Student: The target is the bacterial ribonuclease VapC: MPAEAPSVAFLDSNVLIYALGCDAAKKAVAVALLESEAVISTQVLGEIANVMRRKLGFTPQQADEVVADMIRRLDVVLIAPQTILSALQLAQRYSLSHFDAQIVASALEAGCEVLYSEDMQAGQVFDDRLRVVNPFATQAC

The starting binder is: SKMERLIFLMQLTAAANQPPEEFEKGLAEIKDQVSPEDLEKFRELYRAGKIDEIIAYGKEIMDQ

A model of the two together, with the target as the first chain:
């Protein structure tokens, strides 16, 4: 039976981090999300590159190769000047941190209906069209 | 799929940067995506300290 899945979902950095992590249950969830049609931004790329270097022991060359492959394989949206302006308005309107507001702005610009994030308030809806889902809510590492 | 290559390489690279026990756990996570011969090649390269060659070999597997 074909599922009525969201057509476009945005992934916060935590999803990619769990795909590399030690928690088998959360990893399985993260891998499944990556195998659906998924969007990330250049902000998310930067965050995961930093984690790869500082937490996961990747050399600069290893991190470069993984990031290049992410760019080839994923739908990556740019943080443009208008994204920053939108993020400032969202941060004020919804009381978001700056980087959370940038994630939300990017997801809205990409036309996403769902934002997968562990750290943002699950169930919150932005602009009547982007809903936050914590795909890890029943799991702990 | 286009995600399979990405996930495989992320997992292989993270494992290759870990101590031996964690390396073996990482290999177990990808074992169904490669042949037993490929797994032994990863182990040989790991024991030789040739981490960059592990990753290059993994790319060859996923590209062919």
């Amino acid at each position: 039976m074909p599922a009525e899945a969201p057509s476009v979902a945005f992934l916060d950095s935590n999803v990619l981090i769990y795909a590399l992590g030690c928690d088998a249950a959360k990893k399985a969830v993260a891998v499944a999300l990556l195998e659906s049609e998924a969007v990330i931004s250049t902000q998310v790329l930067g965050e995961i590159a930093n984690v790869m270097r500082r937490k996961l022991g990747f050399t600069p060359q290893q991190a470069d190769e993984v990031v290049a492959d992410m760019i080839r394989r994923l739908d990556v949206v740019l943080i443009a000047p208008q994204t920053i302006l939108s993020a400032l308005q969202l941060a004020q309107r919804y009381s978001l941190s700056h980087f959370d507001a940038q994630i939300v702005a990017s997801a809205l610009e990409a036309g996403c209906e769902v934002l997968y994030s562990e750290d943002m308030q699950a169930g919150q809806v932005f602009d009547d069209r982007l809903r936050v889902v914590n795909p890890f809510a029943t799991q702990a590492c | 799929s286009k995600m399979e290559r990405l996930i495989f390489l992320m997992q292989l690279t993270a494992a290759a940067n870990q101590p031996p026990e964690e390396f073996e756990k990482g290999l177990a996570e990808i074992k169904d995506q490669v042949s037993p011969e490929d797994l032994e090649k990863f182990r040989e390269l790991y024991r030789a300290g040739k981490i960059d060659e592990i990753i290059a070999y993994g790319k060859e597997i996923m590209d062919q």

All structures and binding outcomes here are computed, not measured.

Could mutating the binder's Met3 to Thr boost its predicted affinity?

Tutor: Yes, it is predicted to boost binding. The starting design has no reliable placement on the target, whereas this candidate settles with Thr3 hydrogen-bonded to the backbone of target Leu34, something methionine's side chain cannot readily do. We keep Thr3.

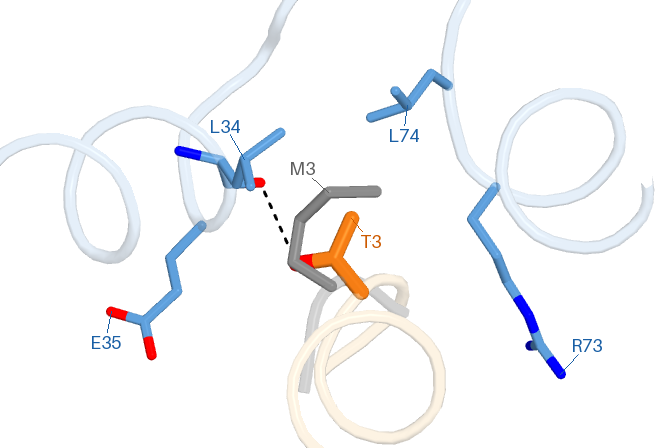
Met3 to Thr near target Leu34, Glu35, Arg73 and Leu74, with the old side chain gray, the new one orange and target residues blue. The close-ups each come from a single predicted structure, whose polar contacts are dashed; the text counts only contacts that most of the models share.

Student: What happens with Gln11 to Ile plus Asp52 to Tyr?

Tutor: Predicted binding deteriorates sharply. Gln11 only grazes target Val31 and Asp52 has no lasting contact, so their contacts don't explain why this candidate cannot be placed reliably.

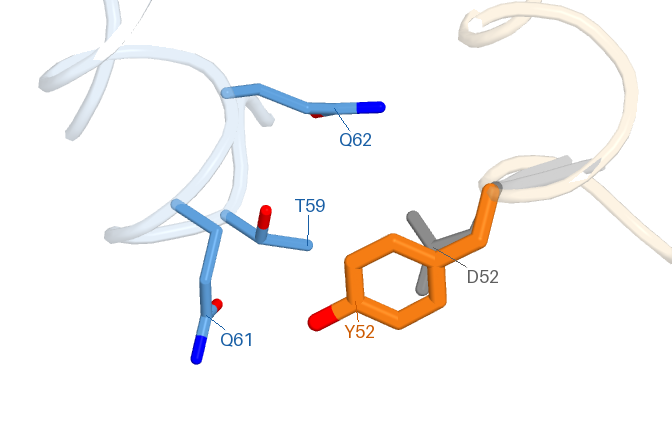
Asp52 to Tyr, overlaid on the earlier pose, near target Thr59, Gln61 and Gln62.

Student: Is the binder expected to bind better with Leu9 to His?

Tutor: Yes, it is predicted to. Leu9 lies against target Val66 and Asp69. Histidine keeps both, reaches Glu65 and hydrogen-bonds to Asp69, so a polar ring seems to suit this acidic edge. Binder Lys2 and Thr13 also gain contacts, although Thr3 loses its hydrogen bond. His9 stays.

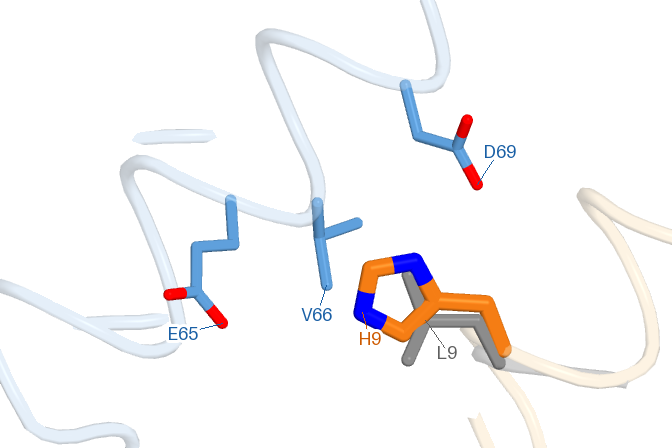
Leu9 to His beside target Glu65, Val66 and Asp69.

Student: Is the candidate with Asn17 to Asp and Glu29 to Leu modelled as a stronger binder?

Tutor: No, it's predicted to be far weaker than the best design so far. Asp17 loses asparagine's hydrogen bond to target Gln62, and Leu29 still touches target Lys27 but cannot form a salt bridge. Binder Ala14 also leaves target Phe58. New hydrogen bonds from binder Gln11 apparently don't compensate.

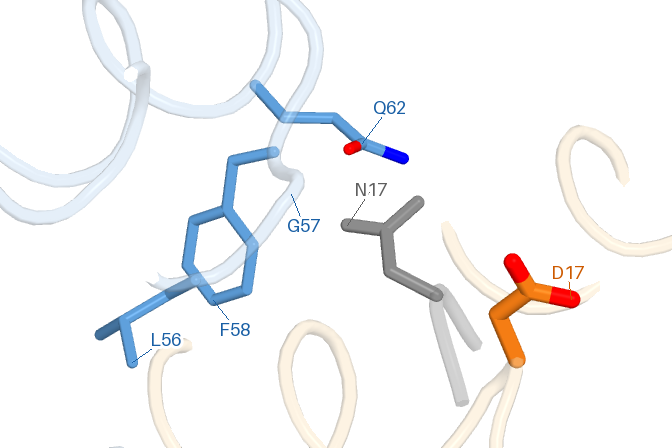
Asn17 to Asp near target Leu56, Gly57, Phe58 and Gln62.

Student: Could Leu6 to Asn boost predicted affinity?

Tutor: No, it is predicted to reduce binding greatly. Leu6, on the binder's first helix, nestles among target Asp69, Met70, Arg73 and Leu74. With asparagine, no dependable pose emerges, suggesting that this partly greasy pocket needs a hydrophobic side chain.

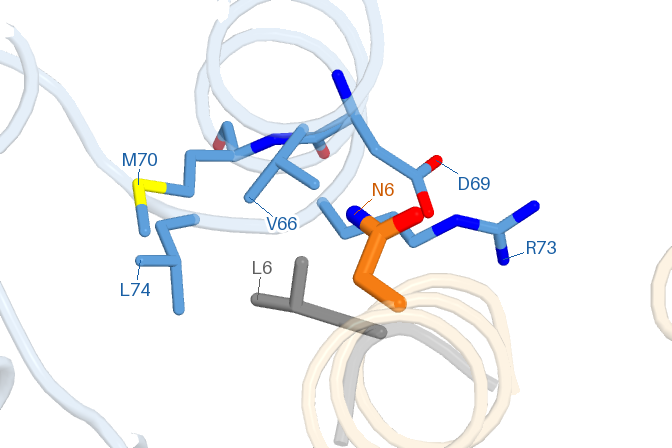
Leu6 to Asn, overlaid on the earlier pose, among target Val66, Asp69, Met70, Arg73 and Leu74.

Student: What happens when the binder carries Glu29 to Ser?

Tutor: Binding is expected to stay level. The salt bridge to target Lys27 gives way to a hydrogen bond with the same residue, so the charge looks dispensable. The best design so far keeps Glu29.

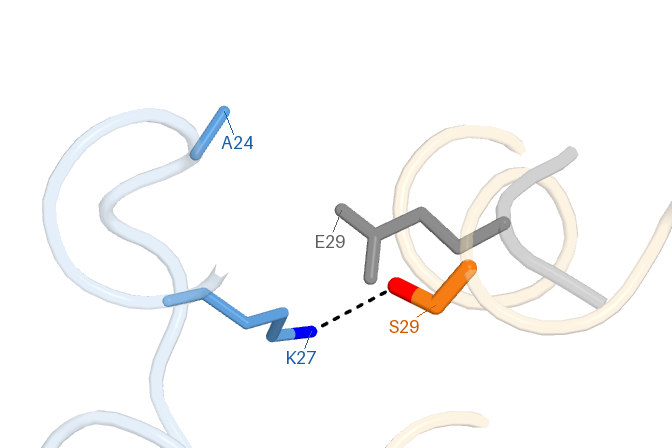
Glu29 to Ser near target Ala24 and Lys27.

Student: Is it predicted to bind better with Leu6 to Thr and Lys59 to Glu?

Tutor: No, the prediction is far worse, and the placement becomes uncertain. Threonine is smaller and more polar than leucine, while Glu59 puts a negative charge where lysine pairs with target Glu65. Either could hurt.

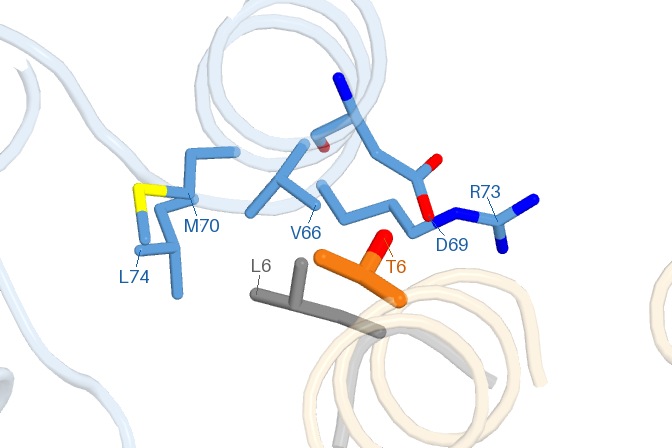
Leu6 to Thr, overlaid on the earlier pose, among target Val66, Asp69, Met70, Arg73 and Leu74.

Student: Is the Ile51 to Asp variant predicted to be a stronger binder?

Tutor: No, it's expected to be weaker. Ile51 merely brushes target Gln62; aspartate loses that contact, and binder Ala14 slips off target Phe58. Perhaps the charge unsettles the binder's own helices, but the contacts say little.

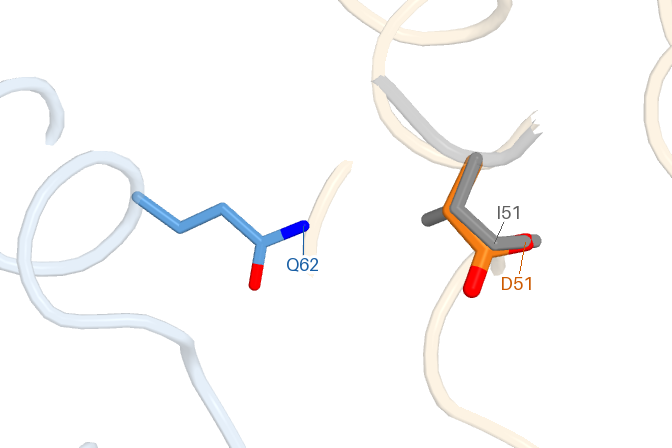
Ile51 to Asp near target Gln62.

Student: Could Thr3 to His, Leu6 to Lys and Asn17 to Arg boost computed affinity?

Tutor: No, they are predicted to reduce binding greatly, leaving no trustworthy pose. Thr3 has only faint contacts by now, but Lys6 brings charge to leucine's pocket near target Arg73, and Arg17 replaces the partner of target Gln62. Position 6 is a plausible cause, though not isolated here.

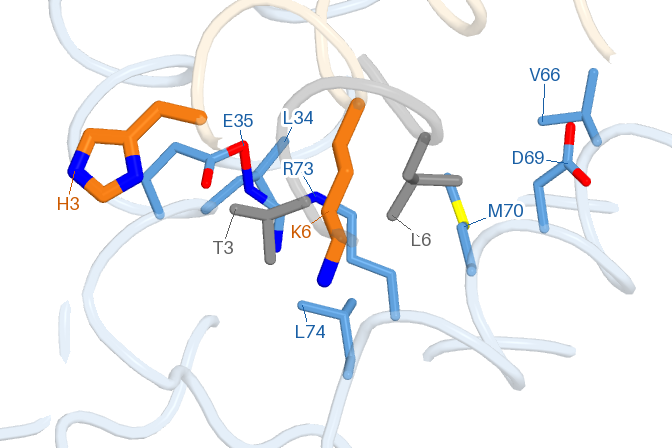
Leu6 to Lys and Thr3 to His near target Leu34, Glu35, Asp69, Met70, Arg73 and Leu74.

Student: What happens with Thr3 to Val, Ile7 to Asn and Glu22 to Arg?

Tutor: Modelled binding deteriorates. Val3 sits more closely against target Leu34 and Glu35, but Asn7 gives up isoleucine's contacts with both, keeping only Val31. Arg22 loses touch with target Cys22. Binder Ala14 also leaves target Leu20, and Glu29 loses its salt bridge. Thinner hydrophobic contact may contribute.

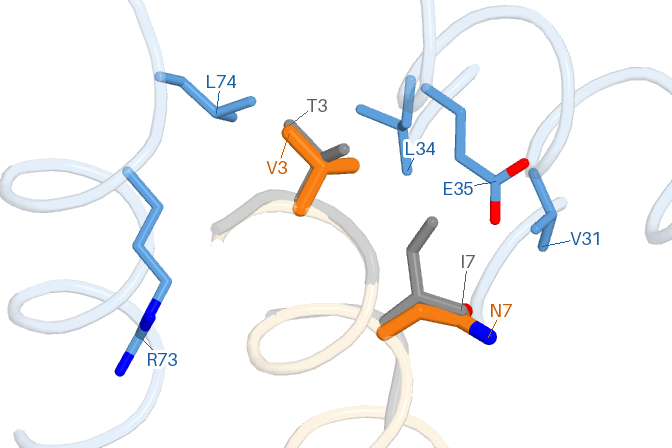
Thr3 to Val and Ile7 to Asn near target Val31, Leu34, Glu35, Arg73 and Leu74.

Student: Is it expected to bind better with Ser1 to Lys, Thr3 to His and Ile30 to Leu?

Tutor: Yes, the predicted binding is better. Unlike serine, Lys1 engages the target, forming a salt bridge with Glu35. His3 hydrogen-bonds to the backbones of target Leu34 and Arg73 and rests against Arg73 and Leu74. Binder Lys2 trades target Arg73 for a salt bridge with Glu37 and a backbone hydrogen bond with Glu35. Position 30 makes no steady contact either way. The basic tip seems to suit these acids, though credit can't be divided. All three mutations carry forward.

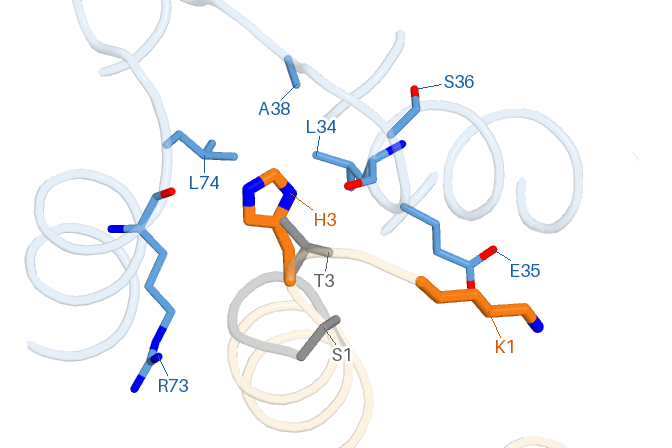
Thr3 to His and Ser1 to Lys near target Leu34, Glu35, Arg73 and Leu74.

Student: Is the candidate with Leu6 to Gly, Ile7 to Gln and Glu29 to Phe predicted to be stronger?

Tutor: No, it's modelled as far weaker, with no settled placement. It removes two neighbouring hydrophobic side chains and the salt bridge to target Lys27 at once. Glycine may also loosen the helix.

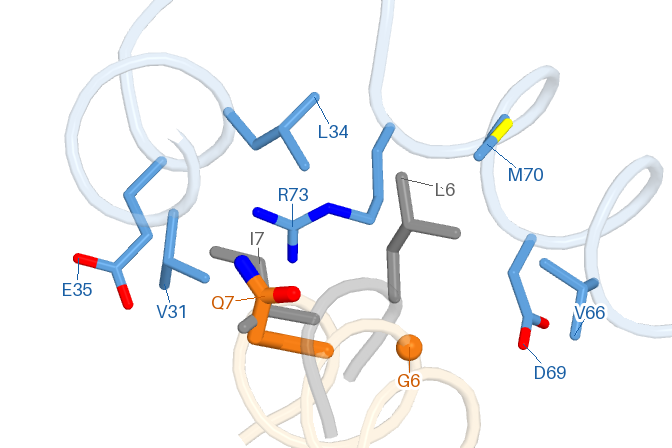
Ile7 to Gln and Leu6 to Gly near target Val31, Leu34, Met70 and Arg73.

Student: Could Ile54 to Thr with Lys59 to Met boost predicted affinity?

Tutor: Yes, the pair is expected to boost binding. Neither new residue holds a steady contact, and Lys59's salt bridge to target Glu65 disappears, but binder Asp52 gains a hydrogen bond to target Gln62. The fourth helix may sit slightly differently, though the contacts explain this only partly. Both mutations stay.

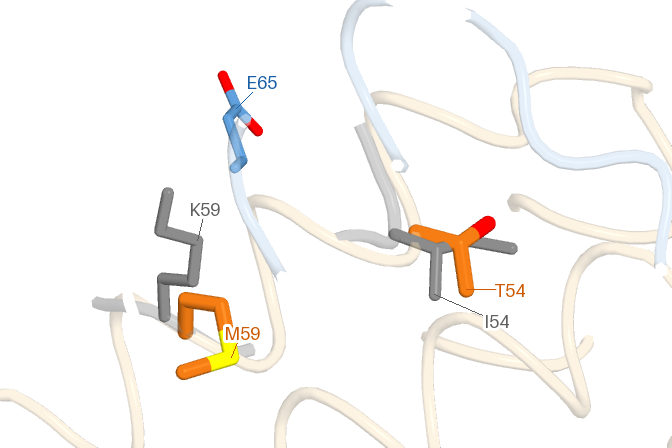
Lys59 to Met and Ile54 to Thr, with target Glu65.

Student: What happens with Lys2 to Trp, Arg5 to Glu and Thr13 to Leu?

Tutor: Computed binding deteriorates sharply. Trp2 abandons target Glu35 and Glu37 for Arg73. Glu5 swaps a salt bridge with target Asp69 for one with Arg73, while Leu13 keeps threonine's neighbours. Binder Lys1, His3 and Ala14 also lose contacts, so the new pairings seem to cost the wider fit.

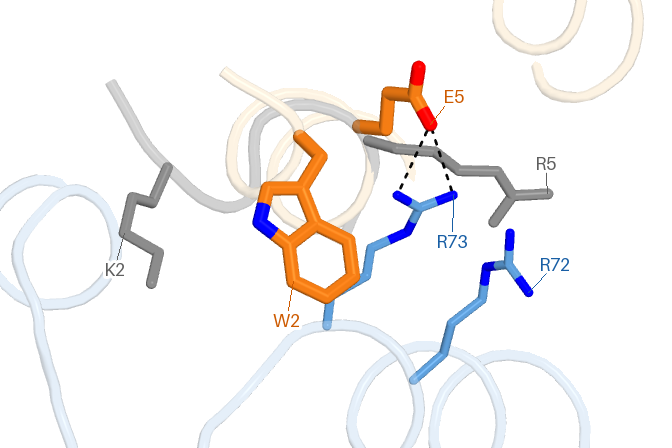
Lys2 to Trp and Arg5 to Glu near target Arg72 and Arg73, with the old binder overlaid on the new pose.

Student: Is it expected to bind better with Lys1 to His, Arg5 to Gly and Asp52 to Glu?

Tutor: No, it is predicted to bind far worse. His1 and Gly5 lose the salt bridges to target Glu35 and Asp69, and binder Lys2 and His3 each lose a hydrogen bond to the target backbone. Glu52 still bonds to target Gln62, so the loosened N-terminal end is the likelier cause.

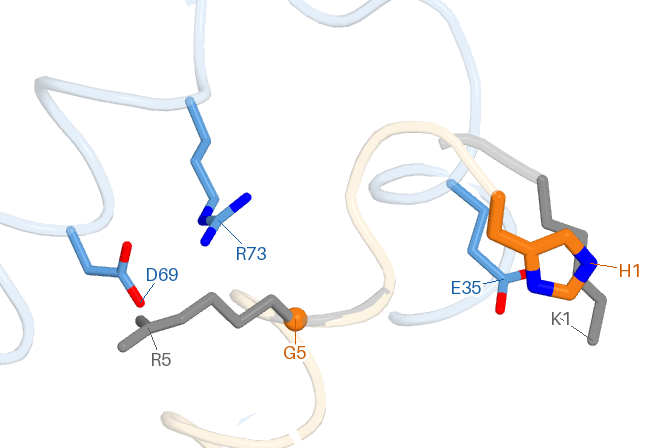
Arg5 to Gly and Lys1 to His near target Glu35, Asp69 and Arg73.

Student: Is the candidate with Met10 to Leu, Ala16 to Ser and Met62 to Phe modelled as stronger?

Tutor: No, it's expected to be weaker. Met10 spans target Leu20, Leu34 and Met70, whereas the shorter, branched leucine reaches only Leu20. Binder Ala14 also loses target Phe58. Positions 16 and 62 have no steady contacts before or after, so lost reach is plausible but unproven.

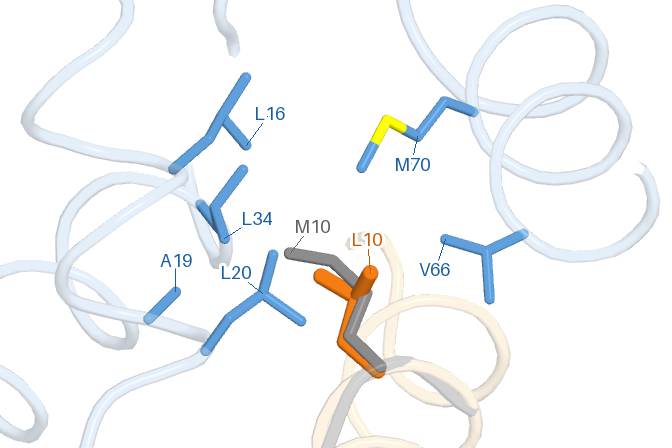
Met10 to Leu among target Leu16, Ala19, Leu20, Leu34, Val66 and Met70.

Student: Which design comes out best overall?

Tutor: The one carrying Ser1 to Lys, Met3 to His, Leu9 to His, Ile30 to Leu, Ile54 to Thr and Lys59 to Met. Its interface is confidently modelled, and its predicted binding is far better than the start's.

Its sequence is: KKHERLIFHMQLTAAANQPPEEFEKGLAELKDQVSPEDLEKFRELYRAGKIDETIAYGMEIMDQ

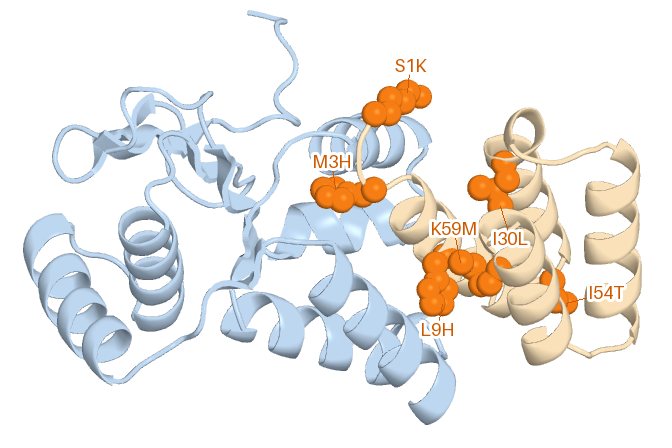
The final complex, with the target pale blue, the binder pale orange and side chains that differ from the start as orange spheres.

Student: What does this target want from a binder?

Tutor: The predictions favor a hydrophobic face on the first helix: Leu6 against target Met70 and Leu74, Ile7 against Val31 and Leu34, a long Met10 reaching Leu20, and Thr13 and a small Ala14 against Phe58.

Around it, they favor positive Lys1, Lys2 and Arg5 facing target Glu35, Glu37 and Asp69. Hydrogen bonds complete the rim: His3 to the target backbone, His9 to target Asp69, and Asn17 and Asp52 to target Gln62. Binder position 29 tolerates serine, and 59 needs no salt bridge.

They disfavor polar or tiny residues at position 6, the clearest warning. Mostly from combined mutations, they also argue against polar residues at 7, leucine at 10, charge at 17 or 51, and stripping the N-terminal end of its positive charges.